Biochemist: What surface does this nanobody cover on its target, a bacterial cyclophilin-like domain-containing protein? Here are the starting sequences.

Target: MLVLHTMNLIHRPIWMLGSGLFIVSYLGFAGIAWAGSESVQAQNESTQGNIEIVLNVEGQDIVVALEDSATTRDFLSQLPLTLTFEDHNGTEKISYLPRRLSTEGAPDGYDPQVGTFAYYAPWGNLALYYKDFVYSRSLINLGSITSGLEVLSQSPTFTVTITLAD

Nanobody: QVQLQESGGGLVQPGGSLRLSCTASESISSFEAMGWYRQISGKERELVARIDNARGRTDYSDSVKGRFTITRDNTKNTVYLQMNSLKRGDTAVYYCNAWKYEDGVYRDIWGQGTQVTVSS

Predicted complex (target, then binder):
Amino acid sequence: MLVLHTMNLIHRPIWMLGSGLFIVSYLGFAGIAWAGSESVQAQNESTQGNIEIVLNVEGQDIVVALEDSATTRDFLSQLPLTLTFEDHNGTEKISYLPRRLSTEGAPDGYDPQVGTFAYYAPWGNLALYYKDFVYSRSLINLGSITSGLEVLSQSPTFTVTITLAD
Amino acid sequence: QVQLQESGGGLVQPGGSLRLSCTASESISSFEAMGWYRQISGKERELVARIDNARGRTDYSDSVKGRFTITRDNTKNTVYLQMNSLKRGDTAVYYCNAWKYEDGVYRDIWGQGTQVTVSS
């Protein structure tokens, strides 16, 4: 992504997410009484509602959880895609889409972090961040890498097949 | 409301040069990006060159890399396309494009186009 070092400073408050994970110590009479905690964790995970995509790089998978937006829905309408990603600035891998995506409802920029999957609207490219970067005007968040981040740093250029997960 | 006006097109022989200009009706520093696209007869409009507003970074299609140069002059609200070593395949209508974020909406702004004809 060609977003500038000289963009204005972004405050990123440290956010402490307290997920209420309860570990219940119980009597030696195990069994039925504990189904609730496992199902609660499974339900919480499934109720996030995020659509996942898989970026397959020669048999290695990068999994991305997408935000729900007009931009991500437009992106999904083009799948499956085969794209070549190239390193950019030593912070992200980029690839140009065959056409631009909807920008309906998108904010004026985004502060990407390690694992951000984003779209740079003026140039019509996807970006996968493997290092932190500064607030970037016209950058639209699409989602976050949930596994496979290390694949991004293995090669300066790679070809990806992108599909919906499961 | 925002208008882009292209000029500088015309007839040129192969190997020749032309410089296209695109003047905006407002400060180009307010645009996120500007660029040039072209439409070769019978084909879809394609990217030629583009320039990022904040750092002046540029990108070119492979077919023009090394021959064309995009620049801008903020004091004249103008983006230029210097076209050198022109080929018959460069014959097209050339369009200026700008991207702007305004009132919560990104906008594509297009000029009306200028004809470039490369003919021996």

Structural biologist: It covers mostly loops, plus parts of neighboring strands. The target's Y96, Y120, P122 and W123 offer rings to pack against, with the charged R100, D108 and R137 around them. Numbering is sequential along each chain, not an antibody scheme. All structures and binding effects here are predicted, and none is measured.

Biochemist: Tell me if D52Y with W99M compromises the nanobody's binding.

Structural biologist: Yes, predicted binding is compromised. In the parent, our best design so far, D52 in CDR2 hydrogen-bonds to the target's Y120 and lies against W123. W99 in CDR3 rests on the target's R100, T103, A121 and P122. The variant has no reliable pose, so I can't blame either change specifically.

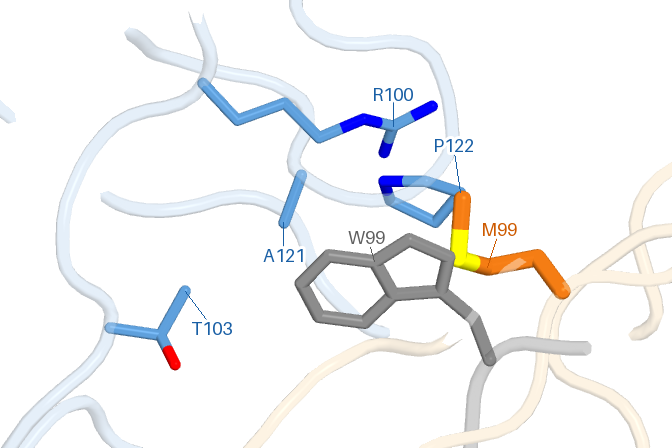
W99M beside the target's R100, T103, A121 and P122, with the old side chain gray, the new one orange and target residues blue. Each close-up shows one of several predicted models, with close polar atoms joined by dashes; the description keeps to bonds found in a majority of the models.

Biochemist: Suppose D52E and T58I were present. Would this become a poorer binder?

Structural biologist: Yes, a poorer one is expected. Glutamate keeps the charge, but its extra length may not suit the bond to the target's Y120. The binder's T58, also in CDR2, only grazes W123. With the new pose uncertain, the cause stays open.

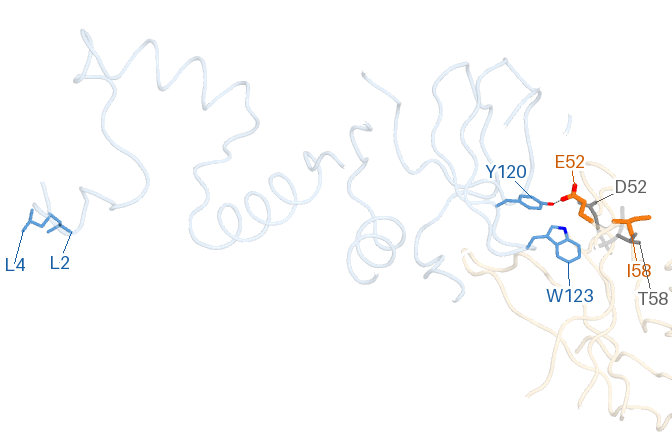
D52E and T58I with the target's Y120 and W123.

Biochemist: Is the W99F variant predicted to bind more strongly?

Structural biologist: Yes, it appears to bind much more strongly, and becomes the parent. Phenylalanine still covers the target's R100, A121 and P122, but leaves T103. The pose shifts, bringing the binder's Y106 onto A121 while a few contacts go, including its Y37 hydrogen bond to R100. I infer that the smaller ring seats better.

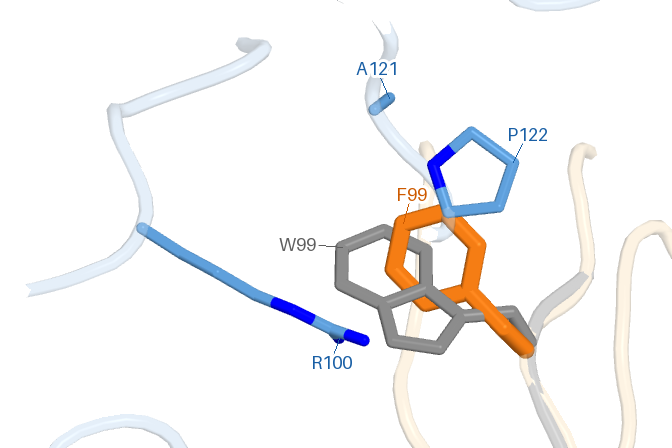
W99F with the target's R100, A121 and P122, the old binder laid onto the new pose.

Biochemist: Tell me if R55V with T58D compromises binding.

Structural biologist: Yes, severely, according to the prediction. These CDR2 residues have little contact to lose: R55 brushes the target's V3 and F133, and T58 brushes W123. The variant can't be placed reliably, and the old contacts don't explain the drop.

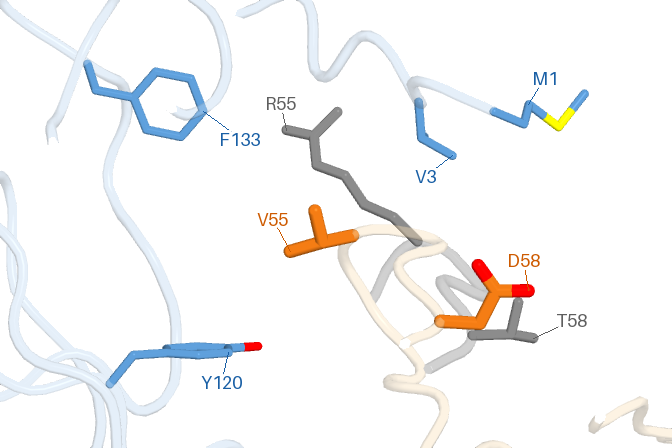
R55V and T58D with the target's V3, Y120 and F133.

Biochemist: Suppose R55F were present. Would binding be poorer?

Structural biologist: No, it is modelled as about as good as before, so the parent stays. Where arginine made glancing contact, phenylalanine lies against the target's F133 and V134, and the binder's A33 picks up W123. A ring suits those hydrophobic neighbors, yet brings no clear gain.

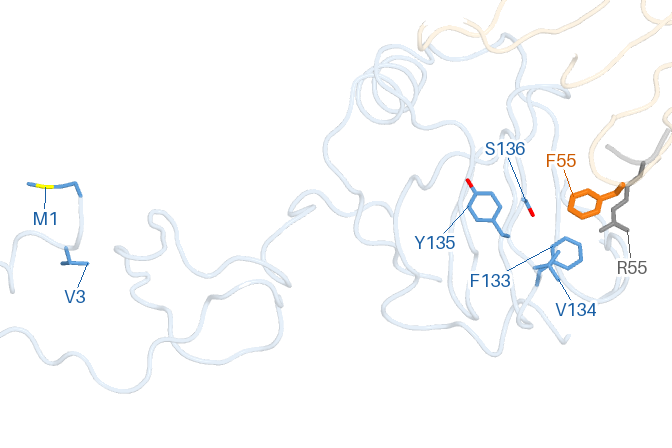
R55F beside the target's F133, V134, Y135 and S136.

Biochemist: Is the Y101R, R107I variant predicted to bind more strongly?

Structural biologist: No, it appears to bind far more weakly. In CDR3, Y101 lies on the target's P107 and D108 and hydrogen-bonds to the A106 backbone. Arginine keeps that bond, adds one to the P107 backbone and forms a salt bridge with the target's D108. But the pose shifts, and the binder's Y106 loses its own bond to P107. Ring packing may matter more than charge pairing here, though R107I could contribute despite making no lasting contact.

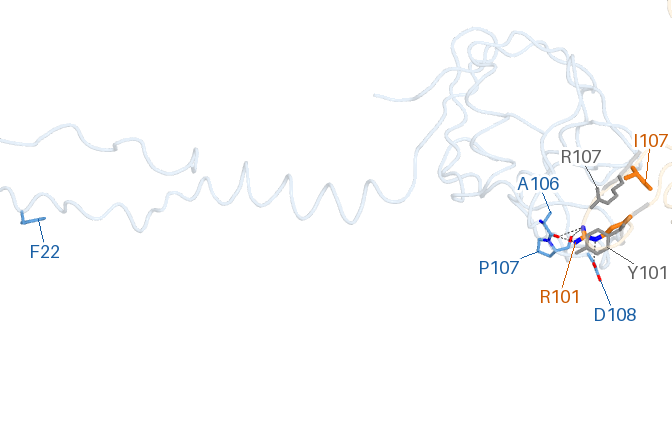
Y101R and R107I with the target's A106, P107 and D108.

Biochemist: Tell me if A54Q with R55F compromises binding.

Structural biologist: It doesn't; it greatly strengthens predicted binding, and both changes enter the parent. A54 in CDR2 had no stable contact. Glutamine hydrogen-bonds to the target's backbone at Y135 and R137 and rests against R137, while F55 again covers F133 and V134. Since R55F alone was neutral, I credit the glutamine, whose amide can reach that backbone, though it may need F55 beside it.

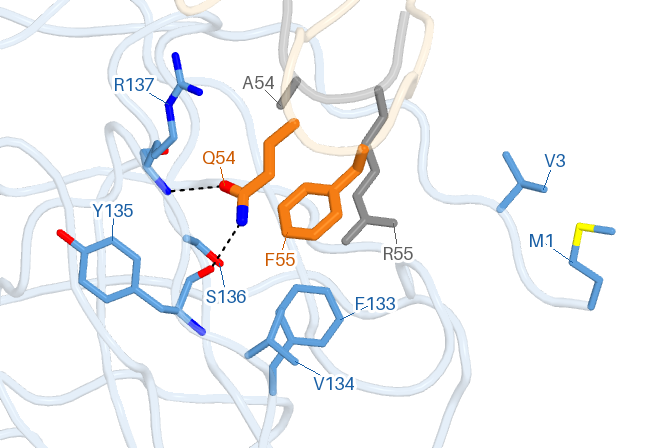
A54Q and R55F along the target's F133, V134, Y135, S136 and R137.

Biochemist: Suppose R57F and F99K were present. Would we have a poorer binder?

Structural biologist: Yes, a much poorer one is predicted, with no dependable pose. R57 in CDR2 hydrogen-bonds to the target's H88 and leans on W123, and phenylalanine can't supply that bond. Lysine at 99 would put a positive charge near the target's R100 in place of a ring. Either could be costly.

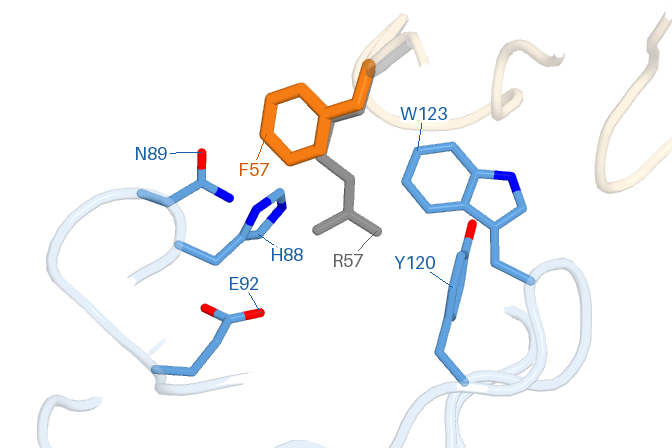
R57F with the target's H88, N89, E92 and W123, the variant laid onto the earlier design's pose.

Biochemist: Is the F99Y, Y101V variant predicted to bind more strongly?

Structural biologist: No, it appears to bind more weakly. Tyrosine at 99 keeps the contacts with the target's R100, A121 and P122. Valine at 101 gives up A106, P107 and D108 and merely skims S138, and the binder's Y106 loses its bond to P107. I suspect the short valine, but can't exclude the added hydroxyl at 99.

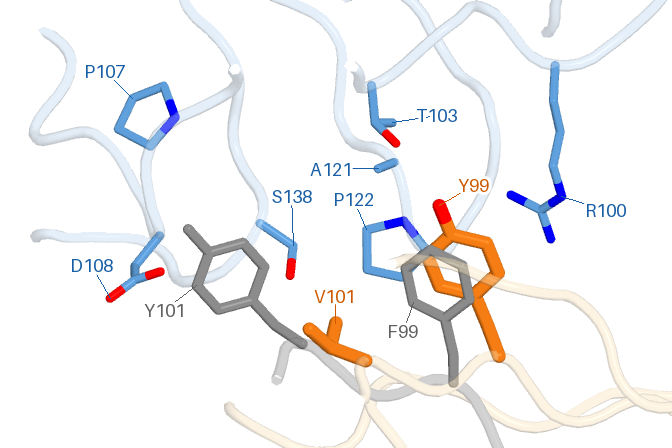
F99Y and Y101V with the target's R100, P107, D108, A121, P122 and S138.

Biochemist: Tell me if F31Y with I51L compromises binding.

Structural biologist: No, computed binding is intact, but no better, so neither is kept. Position 31 in CDR1 has no persistent contact with either ring, and position 51 in CDR2 only grazes the target's W123 before and after. The binder's Y101 loses its bond to the A106 backbone at no evident cost.

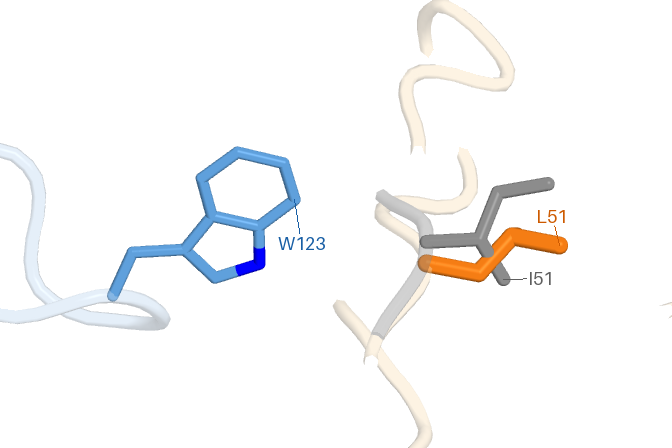
I51L beside the target's W123.

Biochemist: Suppose T58W and D108V were present in the nanobody. Would it be a poorer binder?

Structural biologist: Yes, a far poorer one in the prediction. The binder's D108, in CDR3, forms a salt bridge with the target's R100, and valine has no charge to replace it. Tryptophan at 58 still just brushes W123. The pose shifts, costing Q54 its bond to the target's Y135 and F55 its contact with V134. The lost salt bridge is my leading suspect, though it isn't isolated.

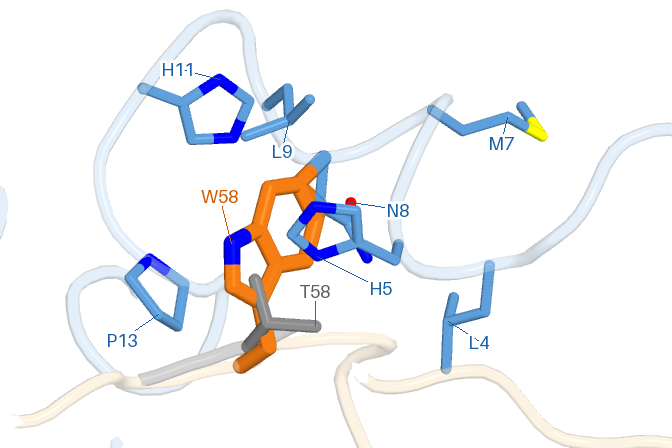
T58W with the target's L4, H5, M7 and N8, the old binder laid onto the new pose.

Biochemist: Is the I51L, F99L variant predicted to bind more strongly?

Structural biologist: No, it appears to bind much more weakly. Leucine at 99 keeps the target's A121 and P122 but no longer reaches R100. Position 51 loses its light touch on W123, and the binder's D52 also leaves W123. Because I51L was tolerated alongside F31Y, F99L is the likelier cause, perhaps because a flat ring fills this spot better than a branched chain.

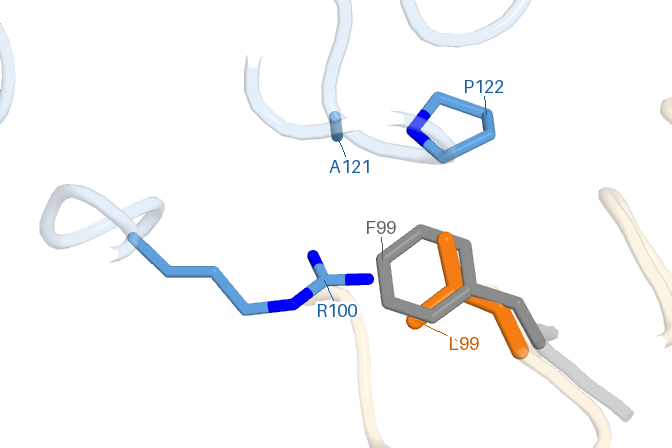
F99L with the target's R100, A121 and P122.

Biochemist: Tell me if S30T with Y106R compromises binding.

Structural biologist: Yes, predicted binding is badly compromised, and the pose is unresolved. S30 in CDR1 has no regular contact. Y106 in CDR3 sits against the target's T103 and S138 and hydrogen-bonds to the P107 backbone. Replacing that rigid ring with a flexible, charged chain seems the more probable cause.

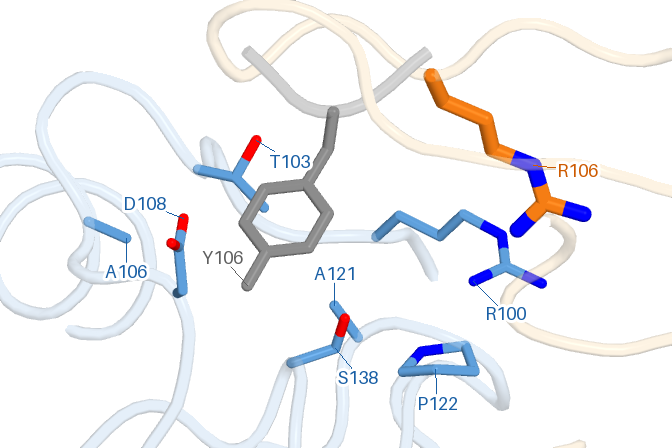
Y106R among the target's R100, T103, A106, D108 and S138.

Biochemist: Suppose E32D and D52N were present. Would this become a poorer binder?

Structural biologist: No, a better one is expected, and it becomes the parent. In CDR1, aspartate keeps glutamate's salt bridge with the target's R137 and hydrogen bond to S138, and now packs against both. Asparagine at 52 keeps the Y120 bond and W123 contact without a charge. Nearby, the binder's R57 trades W123 for N89. A snugger fit at 32 or a neutral residue beside those rings could help, but I can't separate them.

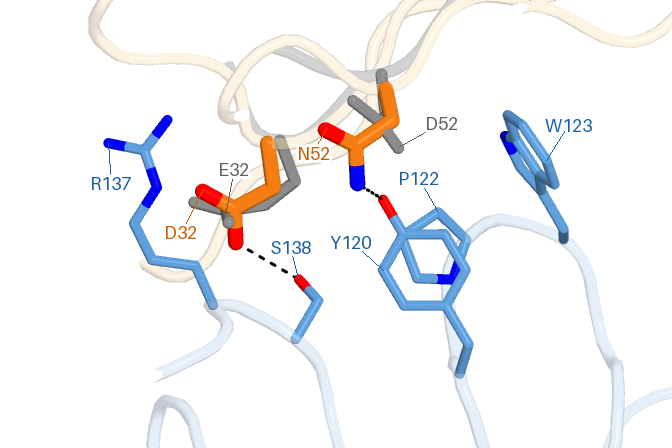
E32D and D52N with the target's Y120, P122, W123, R137 and S138.

Biochemist: Is the D32R variant predicted to bind more strongly?

Structural biologist: No, it appears to bind far more weakly, with no trustworthy pose. This single change removes the acid that pairs with the target's R137 and bonds to S138. A long, positive side chain there probably repels R137 and may crowd the loop.

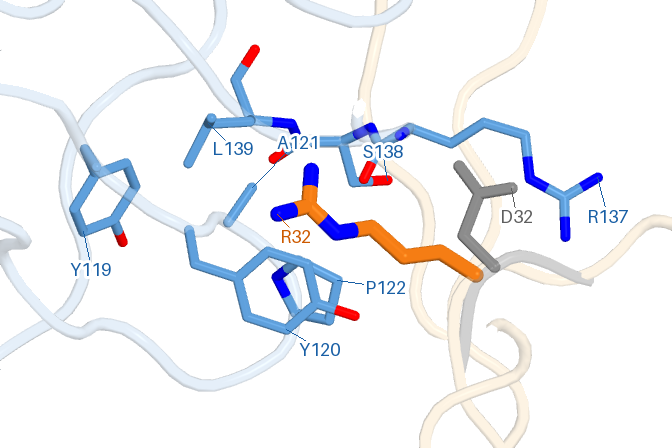
D32R with the target's P122, R137 and S138, the variant laid onto the earlier design's pose.

Biochemist: Tell me if T58R with Y101N compromises binding.

Structural biologist: Yes, heavily, in the model. Arginine at 58 loses even the faint contact with the target's W123. Residue 101 exchanges ring packing on the target's P107 and D108 for hydrogen bonds to D108, R137 and S138, but in a different pose. Polar bonds seemingly don't replace the ring, although T58R may share the blame.

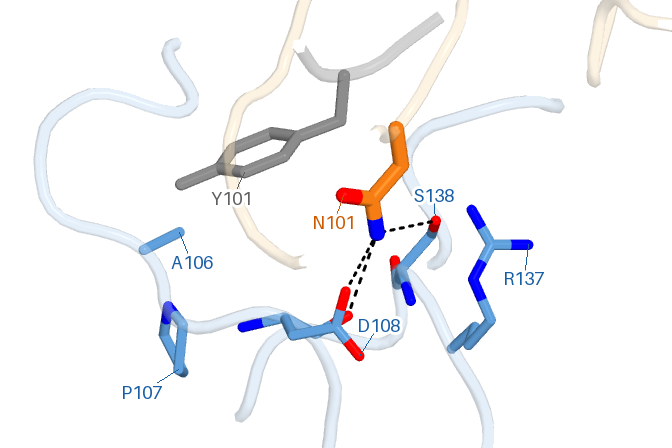
Y101N with the target's P107, D108, R137 and S138.

Biochemist: Which design comes out best overall?

Structural biologist: The one carrying E32D, D52N, A54Q, R55F and W99F. It has a confidently modelled interface and is predicted to bind far better than the starting nanobody.

Final sequence: QVQLQESGGGLVQPGGSLRLSCTASESISSFDAMGWYRQISGKERELVARINNQFGRTDYSDSVKGRFTITRDNTKNTVYLQMNSLKRGDTAVYYCNAFKYEDGVYRDIWGQGTQVTVSS

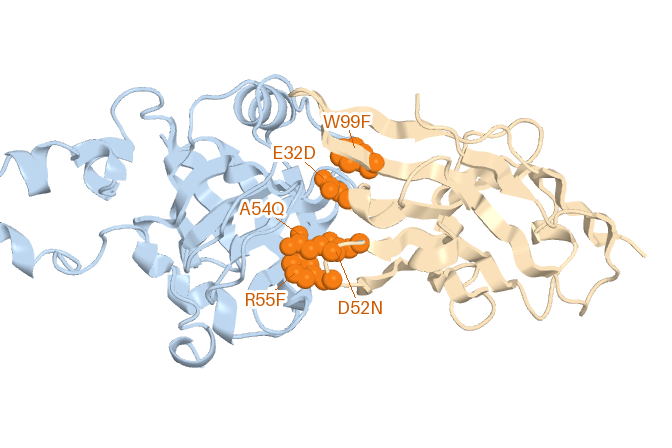
The final complex, with the target pale blue, the binder pale orange and side chains that differ from the start as orange spheres.

Biochemist: What does this target want from a binder?

Structural biologist: The predictions favor aromatic rings in CDR3: phenylalanine at 99 over the target's A121 and P122, and tyrosines at 101 and 106 against its loop around P107. They favor acids at 32 and 108, facing the target's R137 and R100. In CDR2, they favor glutamine at 54 for the backbone of Y135 and R137, with F55 against F133 and V134, and a short polar residue at 52 for Y120. The binder's R50 and D59 also pack against W123, with D59 bonding to Y96, though neither was varied.

The predictions argue against a positive charge at 32 and, less directly because the changes came in pairs, against losing the CDR3 rings or the binder's acid at 108, or enlarging residue 52. Extra hydrogen bonds or a new salt bridge are no guarantee of stronger predicted binding when they come at the cost of a well-seated ring.